The target was lysine demethylase 2B, or a portion of it: MRVCKTWNRWCCDKRLWTKIDLNHCKSITPLMLSGIIRRQPITLDLSWTNISKKQLSWLINRLPGLRDLLLSGCSWIAVSALCSSSCPLLRTLDVQWVEGLKDAQMRDLLSPPTDNRPGQIDNRSKLRNIVELRLAGLDITDASLRLIIRHMPLLSKLHLSYCNHVTDQSINLLTAVGTTTRDSLTEINLSGEDCNKVTDQCLSFFKRCGNICQIDLRYCKQVTKEGCEQFIAEMSVSVQFGQVEEKLLQKLS

The starting design was a 66-residue minibinder: DDDVTVDVTTLNGRTLYRYRVRNANGQIVTLWLLETDDDDDDDEGLSPEDRLDRRLYRLKRRLRRR

Modelled complex:
């Protein structure tokens, strides 16, 4: 079985090791594990590997400076290593396409860890520093969004492609008065054929966001061109509101 | 007219809209919409990431029906 090409190419330059990419590496060996620890990466991509819970636990205990962890397509059992009090304070987490990661498992990930020693209680989620969260293809519902909003005050980029149980209510929740995500959210991806229960109503909720910059609604069959045009018209700068709306209508004609 | 741009392109037989508007804070808001009429769902013209996601979604649907 082939060793990952990225590993072989970068072994001689420590500055290149801030990112380690083992995407689709089918055999995680002890040599690879020790090499990862030696390099102390900021970004580690283990997507589509067979990493075990034991291996991942071993790594995260020894990578306190890790900020970006990509686990797309890994087993839920492996991902559950992050439920530990030893989980580093990540900024980016990718758990797209992780089978078995549903609302209950999301609750386990986001809740404060339960393996603290007596007298060392920390009531905060270990994932509280997340800025970018990638959840494409998960069987989560709007219930998971409630937990995300509660536990991730810094969330800026949210990827929910192919989450076919997520509805406009998730956007209502993300943008509600008093939530930090109303102002922190800059990018959201809701693309996904026929699986989204997202409609033009989500656009009315996105108008609440003060800093939203990227909204991806590709393949959302219940979102219309007409709804998008109305949203764009309403987002226009207000100094000469009538003139801006008229220009928009002319461009869209 | 500086505040709004609409780009329309064809992506594999489907109409891709990119709406860009300057909001009240001076920031550019970009909204992507791909208009599809059900279904010319072949993988040609999709990025590698989009093709993988579509394949995974279709596999997931097939397995859940069992």
């Amino acid at each position: 079985m082939r060793v990952c090409k990225t590993w072989n190419r970068w072994c001689c330059d420590k500055r290149l090791w801030t990112k380690i990419d083992l995407n689709h590496c089918k055999s995680i060996t002890p040599l690879m594990l020790s090499g990862i620890i030696r390099r102390q990466p900021i970004t580690l991509d283990l997507s589509w590997t067979n990493i075990s819970k034991k291996q991942l636990s071993w790594l995260i205990n020894r990578l306190p400076g890790l900020r970006d962890l990509l686990l797309s397509g890994c087993s839920w059992i492996a991902v559950s290593a992050l439920c530990s009090s030893s989980c580093p304070l990540l900024r980016t987490l990718d758990v797209q396409w992780v089978e078995g990661l549903k609302d209950a498992q999301m609750r386990d990930l986001l809740s404060p860890p339960t393996d603290n020693r007596p007298g060392q209680i920390d009531n905060r989620s270990k994932l509280r520093n997340i800025v970018e969260l990638r959840l494409a293809g998960l069987d989560i519902t709007d219930a998971s969004l409630r937990l995300i909003i509660r536990h991730m005050p810094l969330l800026s980029k949210l990827h929910l492609s192919y989450c076919n149980h997520v509805t406009d209510q998730s956007i209502n929740l993300l943008t509600a008065v008093g939530t930090t995500t109303r102002d922190s959210l800059t990018e959201i991806n809701l693309s996904g054929e026929d699986c989204n229960k997202v409609t033009d109503q989500c656009l009315s909720f996105f108008k609440r966001c003060g800093n939203i910059c990227q909204i991806d609604l590709r393949y959302c069959k219940q979102v219309t061109k007409e709804g998008c045009e109305q949203f764009i018209a309403e987002m226009s700068v207000s100094v000469q509101f009538g003139q801006v709306e008229e220009k928009l209508l002319q461009k869209l004609s | 007219d500086d505040d709004v741009t609409v780009d329309v392109t064809t992506l594999n037989g489907r109409t891709l809209y990119r709406y860009r508007v300057r909001n009240a804070n001076g920031q550019i808001v970009t909204l992507w919409l791909l208009e599809t009429d059900d279904d010319d769902d072949d993988d040609e013209g999709l990025s590698p990431e989009d093709r993988l996601d579509r394949r995974l979604y279709r596999l997931k649907r097939r397995l859940r029906r069992r």

All structures and effects on binding described here came from computation rather than experiment.

## Variant 1: T10R

T10R, in the binder's first strand, was predicted to boost binding and became the template for further mutations. The starting design could not be placed reliably on the target, and the new Arg10 held no consistent contact, so the contacts left the gain unexplained.

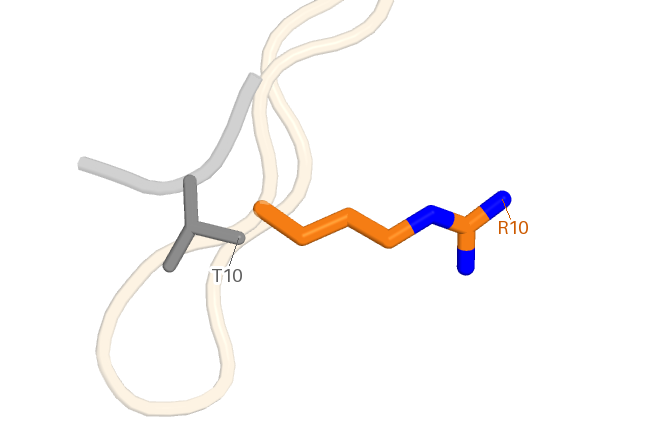
T10R, with the old side chain gray and the new one orange; target residues, blue in other close-ups, are too distant to appear. In every panel, a dashed line is a polar contact in that particular model; the text goes by what most predictions agree on, which may be fewer bonds.

## Variant 2: D53H

Predicted affinity increased greatly with the helix mutation D53H, which was kept. Both Asp53 and His53 hydrogen-bonded to target Trp97 and rested against Trp97 and Tyr162. A largely neutral ring probably suited this aromatic patch better than a carboxylate, which is costly to withdraw from water.

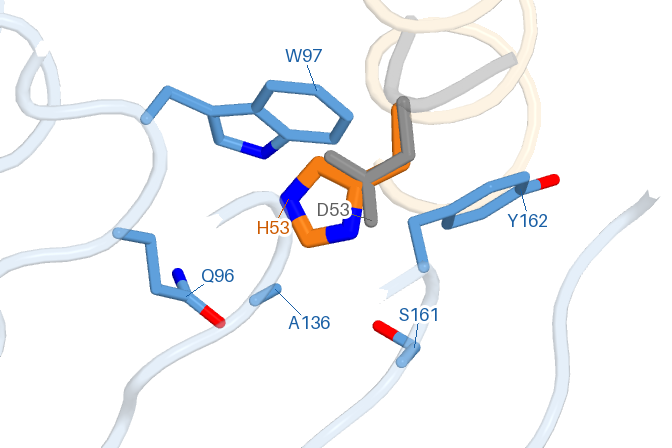
D53H beside target Gln96, Trp97 and Tyr162.

## Variant 3: L16W

L16W, in the second strand, underperformed in silico and was dropped. Leucine and tryptophan both lay against target Arg218, so the larger side chain found no new partner and may have been harder to accommodate.

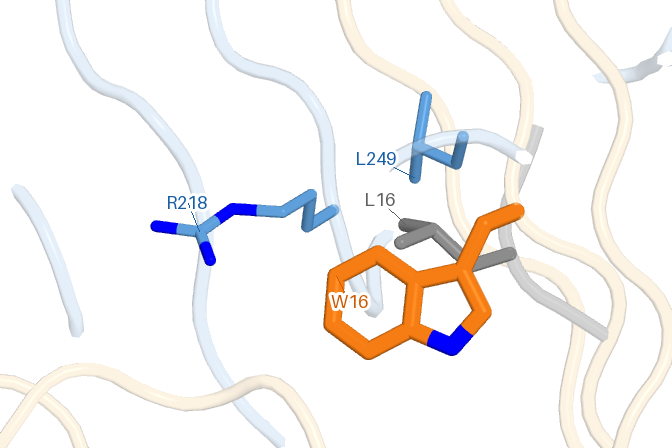
L16W with target Arg218 and Leu249.

## Variant 4: D38Q and R61K

Together, D38Q and R61K were expected to enhance affinity, and both entered the template. In a binder loop, Gln38 gave up the salt bridge that aspartate had made with target Lys221. On the helix, Lys61 preserved arginine's bridge to target Asp194. The Lys221 bridge thus seemed dispensable, although the source of the gain was unclear.

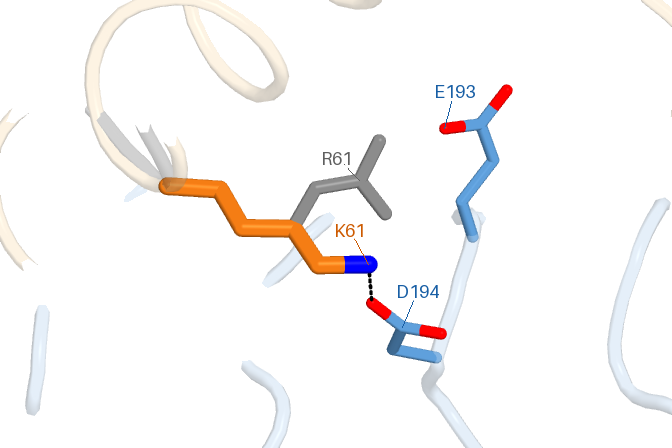
R61K near target Glu193 and Asp194.

## Variant 5: L16M, R22Q, L33F and E35L

The strand mutations L16M, R22Q, L33F and E35L were predicted to diminish binding sharply and were discarded. Met16 only grazed target Arg218, where leucine had packed, while Phe33 added target Thr224 to leucine's partners, Val223, Lys225 and Cys228. Binder positions 22 and 35 shed marginal contacts.

Elsewhere, new contacts formed along the binder's third strand, but its Leu31 left target Leu203 and its Trp32 left target Arg218. The sheet may have settled differently, though no single mutation could be blamed.

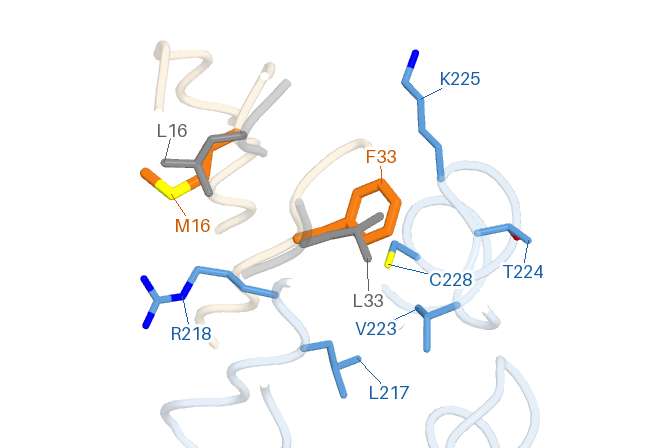
L33F and L16M among target Arg218, Val223, Thr224, Lys225 and Cys228.

## Variant 6: N25R

The loop mutation N25R was predicted to be harmless but of no clear benefit, leaving the template unchanged. Arg25 retained asparagine's hydrogen bond to the backbone of target Gly210, packed against that residue and added a hydrogen bond to target Asn211. The cost of ordering a long, flexible side chain may have offset these additions.

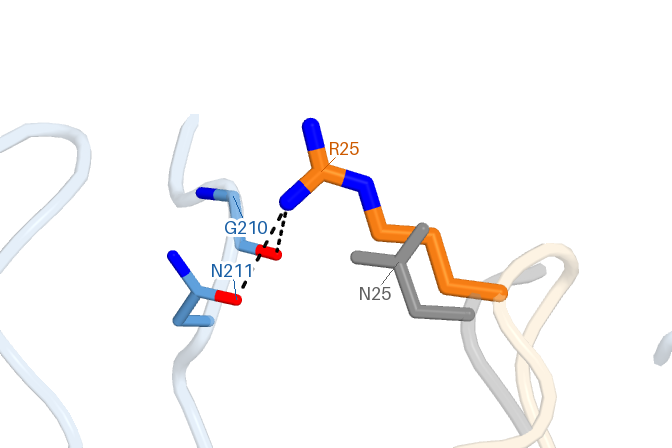
N25R next to target Gly210 and Asn211.

## Variant 7: N23S, L33I, L34W and Y57F

With N23S, L33I, L34W and Y57F, predicted affinity decreased steeply, and none was retained. No reliable complex emerged, so only the template's contacts offered clues. There, binder Asn23 was peripheral, but Leu33 occupied the target's Val223 patch and Leu34 leaned on target Arg218 and Tyr219.

Binder Tyr57 lay against target Trp97 and Tyr162 while hydrogen-bonding to Asn164 and Asp194. Phenylalanine lacks the hydroxyl for such bonds, a plausible cost that could not be separated from the strand changes.

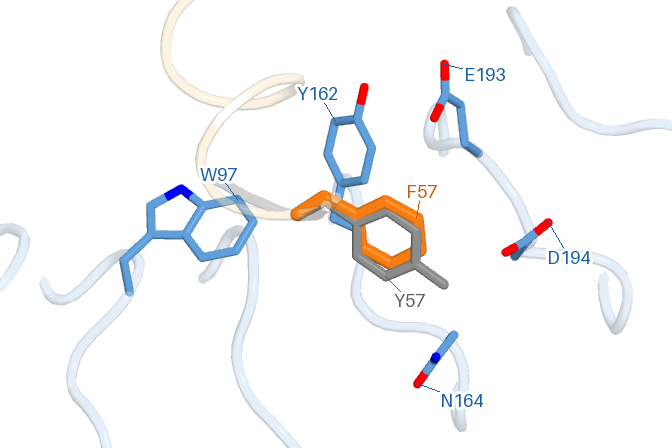
Y57F amid target Trp97, Tyr162, Asn164, Glu193 and Asp194.

## Variant 8: L33F and L34I

Pairing L33F with L34I was expected to reduce affinity, so the template kept both leucines. Phe33 again reached target Thr224, and Ile34 still met target Arg218 and Tyr219. Binder Tyr17 and Tyr19 even gained hydrogen bonds to target Lys225 and Glu229, respectively. Shape may have mattered more than these extra contacts, with the bulky ring or the β-branched isoleucine fitting less comfortably.

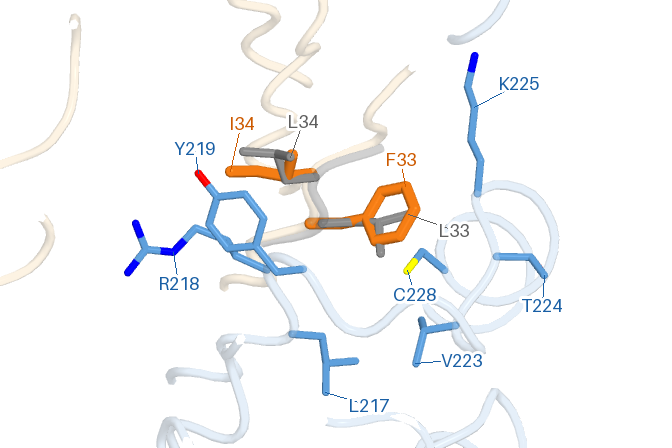
L33F and L34I with target Arg218, Tyr219, Val223, Thr224 and Lys225.

## Variant 9: K60F

K60F, on the helix, was predicted to be harmful and was set aside. Lys60 had formed a salt bridge with target Asp139 and a hydrogen bond to the backbone of target Gly137. Phenylalanine exchanged both for packing against target Trp97, and binder Arg64 also lost its bridge to Asp139. Aromatic contact apparently could not replace this polar network.

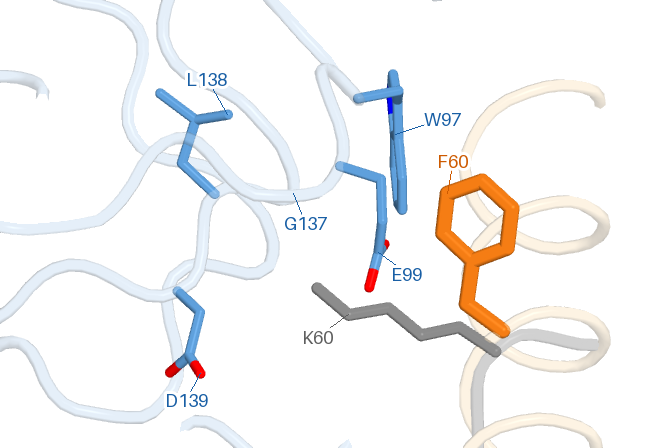
K60F near target Trp97, Gly137 and Asp139.

## Variant 10: L46P and R54K

The variant carrying L46P and R54K underperformed the template in silico and went no further. On the helix, Lys54 maintained arginine's salt bridge to target Glu193. In the loop, Leu46 had brushed target Arg218 and Tyr219, whereas proline brushed only Arg218. These small differences did not explain the loss, although proline may have constrained the loop unfavorably.

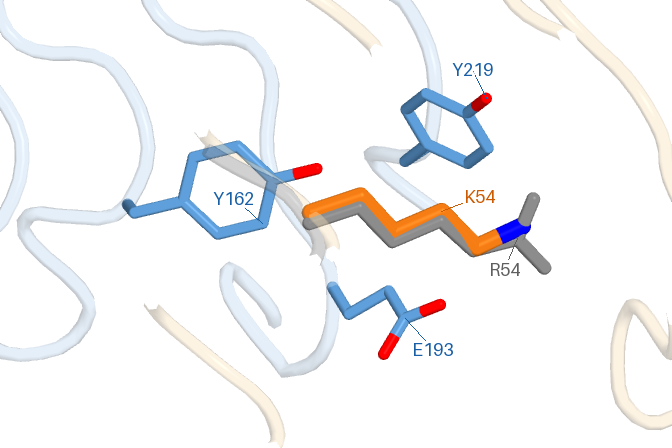
R54K with target Tyr162, Glu193 and Tyr219.

## Variant 11: D2P, D3N, N25R and R51Q

The combination of D2P, D3N, N25R and R51Q was predicted to be helpful and became the template. Binder positions 2 and 51 had no lasting target contact before or after. Asn3 lost aspartate's hydrogen bonds to target Ser238, while binder Asp1 gained one to target Ser236.

Arg25 again bonded to target Gly210 and Asn211. Since N25R alone had made little difference, the gain probably depended on at least one of its companions.

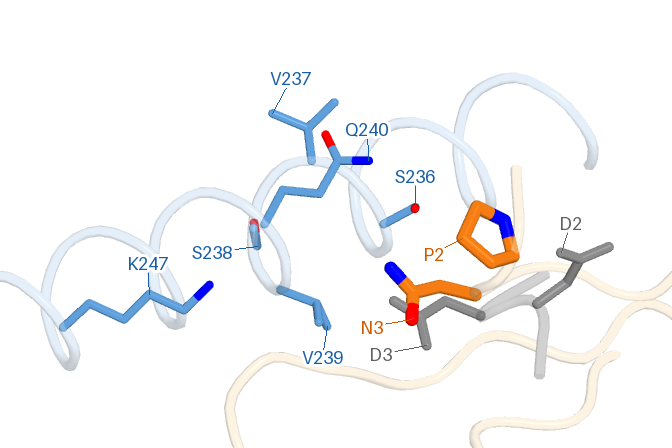
D3N and D2P beside target Ser236, Ser238 and Val239.

## Variant 12: L33H and K60E

L33H with K60E was expected to reduce affinity severely, and the pair was rejected. The variant had no dependable placement on the target. Judging from the template, histidine brought a polar ring to target Val223 and Cys228, while glutamate put a negative charge near target Asp139, lysine's former partner. Either or both could have disrupted the interface.

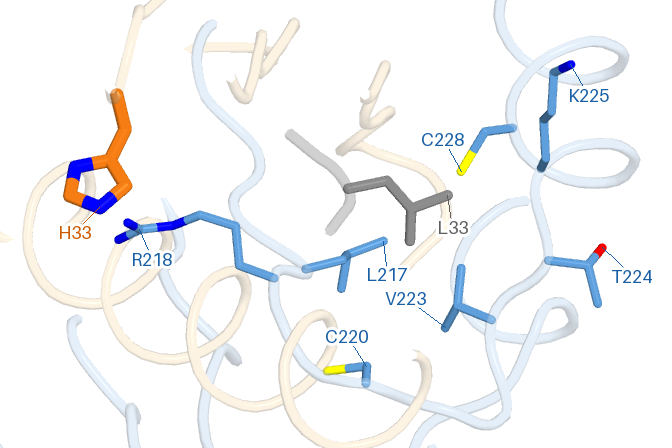
L33H, overlaid on the earlier design's pose, near target Val223, Lys225 and Cys228.

## Variant 13: Y17M and K60R

Predicted affinity decreased with Y17M and K60R, and neither was adopted. Met17 lay against target Lys225, as tyrosine had. Arg60 kept the hydrogen bond to target Gly137 and touched Trp97, but lost the Asp139 salt bridge despite its positive charge. Binder Arg14 also lost its hydrogen bond to target Tyr219. Together with K60F, this suggested that the Asp139 bridge mattered, though Y17M may have contributed.

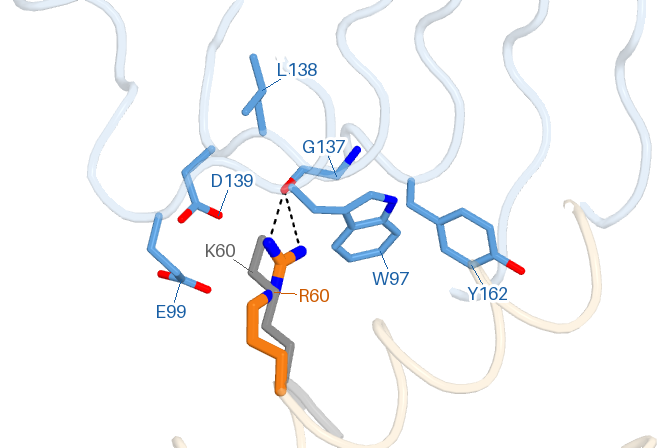
K60R among target Trp97, Gly137, Asp139 and Tyr162.

## Variant 14: Y17K

On its own, Y17K in the second strand was predicted to diminish binding greatly, so tyrosine stayed. Its packing against target Lys225 had given way to two positive charges close together. Repulsion was the likely penalty, and a new contact between binder Thr30 and target Gln214 did not make up for it.

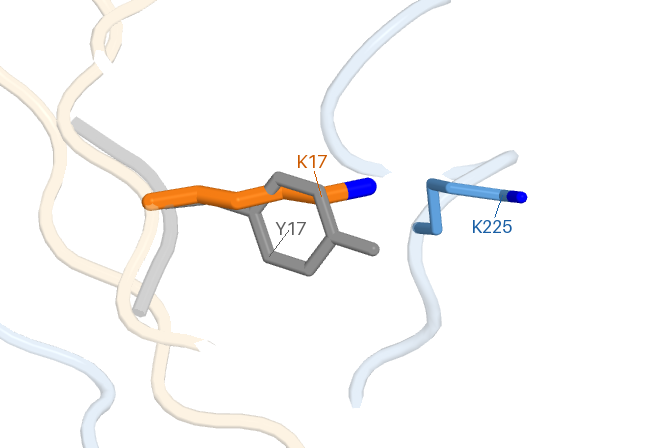
Y17K next to target Lys225.

## Variant 15: N12A and T36V

N12A plus T36V outperformed the template in silico, and both were carried forward. Binder position 12 had no persistent target contact in either form. In the third strand, Thr36 had only skimmed target Lys221, whereas Val36 packed against target Tyr219, and binder Leu34 gained a backbone-to-backbone hydrogen bond with that tyrosine. Valine, similar to threonine in shape but nonpolar, may have helped extend the strand pairing, although it was not tested alone.

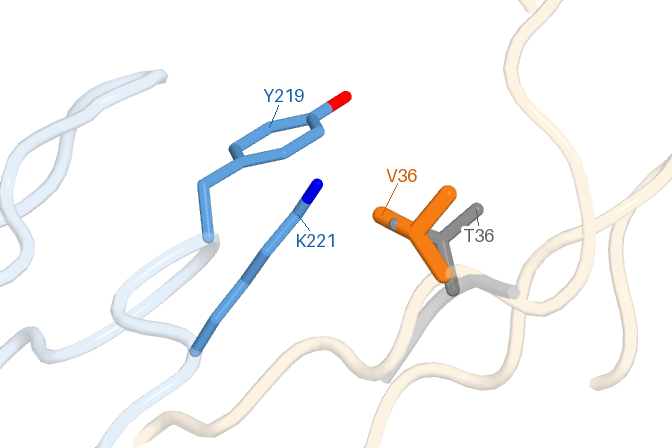
T36V with target Tyr219 and Lys221.

## Variant 16: N3H, I28V, R58N and R64H

N3H, I28V, R58N and R64H were jointly predicted to be harmful, and the template stood. Binder positions 3 and 28 remained marginal. On the helix, Asn58 lost arginine's salt bridge to target Glu193, and His64 traded the bridge to target Asp139 for a hydrogen bond to Glu99. The backbone bond between binder Leu34 and target Tyr219 also disappeared. Any of these losses could have contributed.

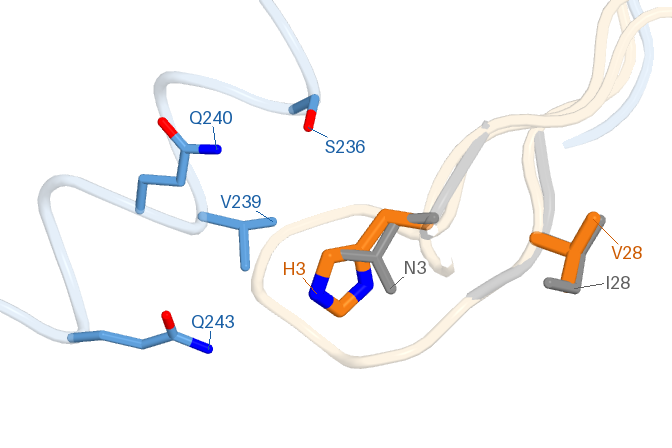
N3H and I28V, with target Ser236, Val239, Gln240 and Gln243.

## The resulting design

Variant 15 was the best overall: DPNVTVDVTRLAGRTLYRYRVRNARGQIVTLWLLEVDQDDDDDEGLSPEDQLHRRLYRLKKRLRRR

It carried D2P, D3N, T10R, N12A, N25R, T36V, D38Q, R51Q, D53H and R61K. Its interface was modelled with confidence, and its predicted binding far exceeded that of the starting design.

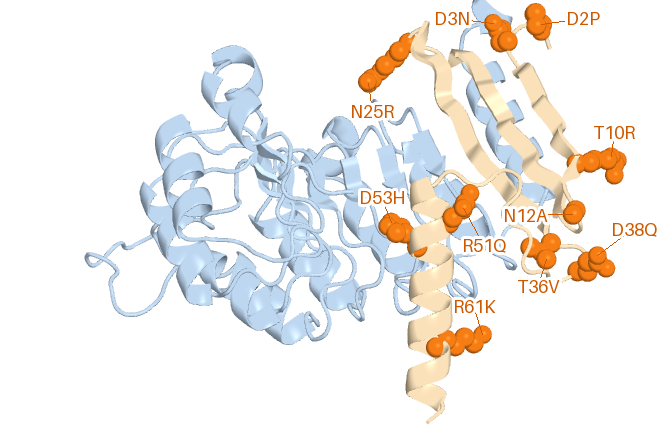
The whole final complex, with the target pale blue, the binder pale orange and side chains that differ from the start as orange spheres.

## What the predictions favored

The favored design paired its third strand with the target's backbone, through binder Thr30, Trp32 and Leu34, along target Cys213 to Tyr219. Aliphatic side chains at binder positions 31, 33, 34 and 36 supplied packing, supported by Leu16, Tyr17 and Tyr19 on the second strand.

On the helix, the predictions favored rings at positions 53 and 57 against target Trp97 and Tyr162, with histidine at 53 giving the clearest single gain. Positive side chains met the nearby acids: binder Arg54 and Arg58 paired with target Glu193, Lys61 with target Asp194, and Lys60 and Arg64 with target Asp139.

Single mutations argued against aspartate at binder position 53, lysine at 17, tryptophan at 16 and phenylalanine at 60. With less certainty, combined mutations argued against replacing Leu33, Leu34 or Tyr57, or giving up the helix's salt bridges. Overall, the predictions favored matching shape and charge over simply adding contacts.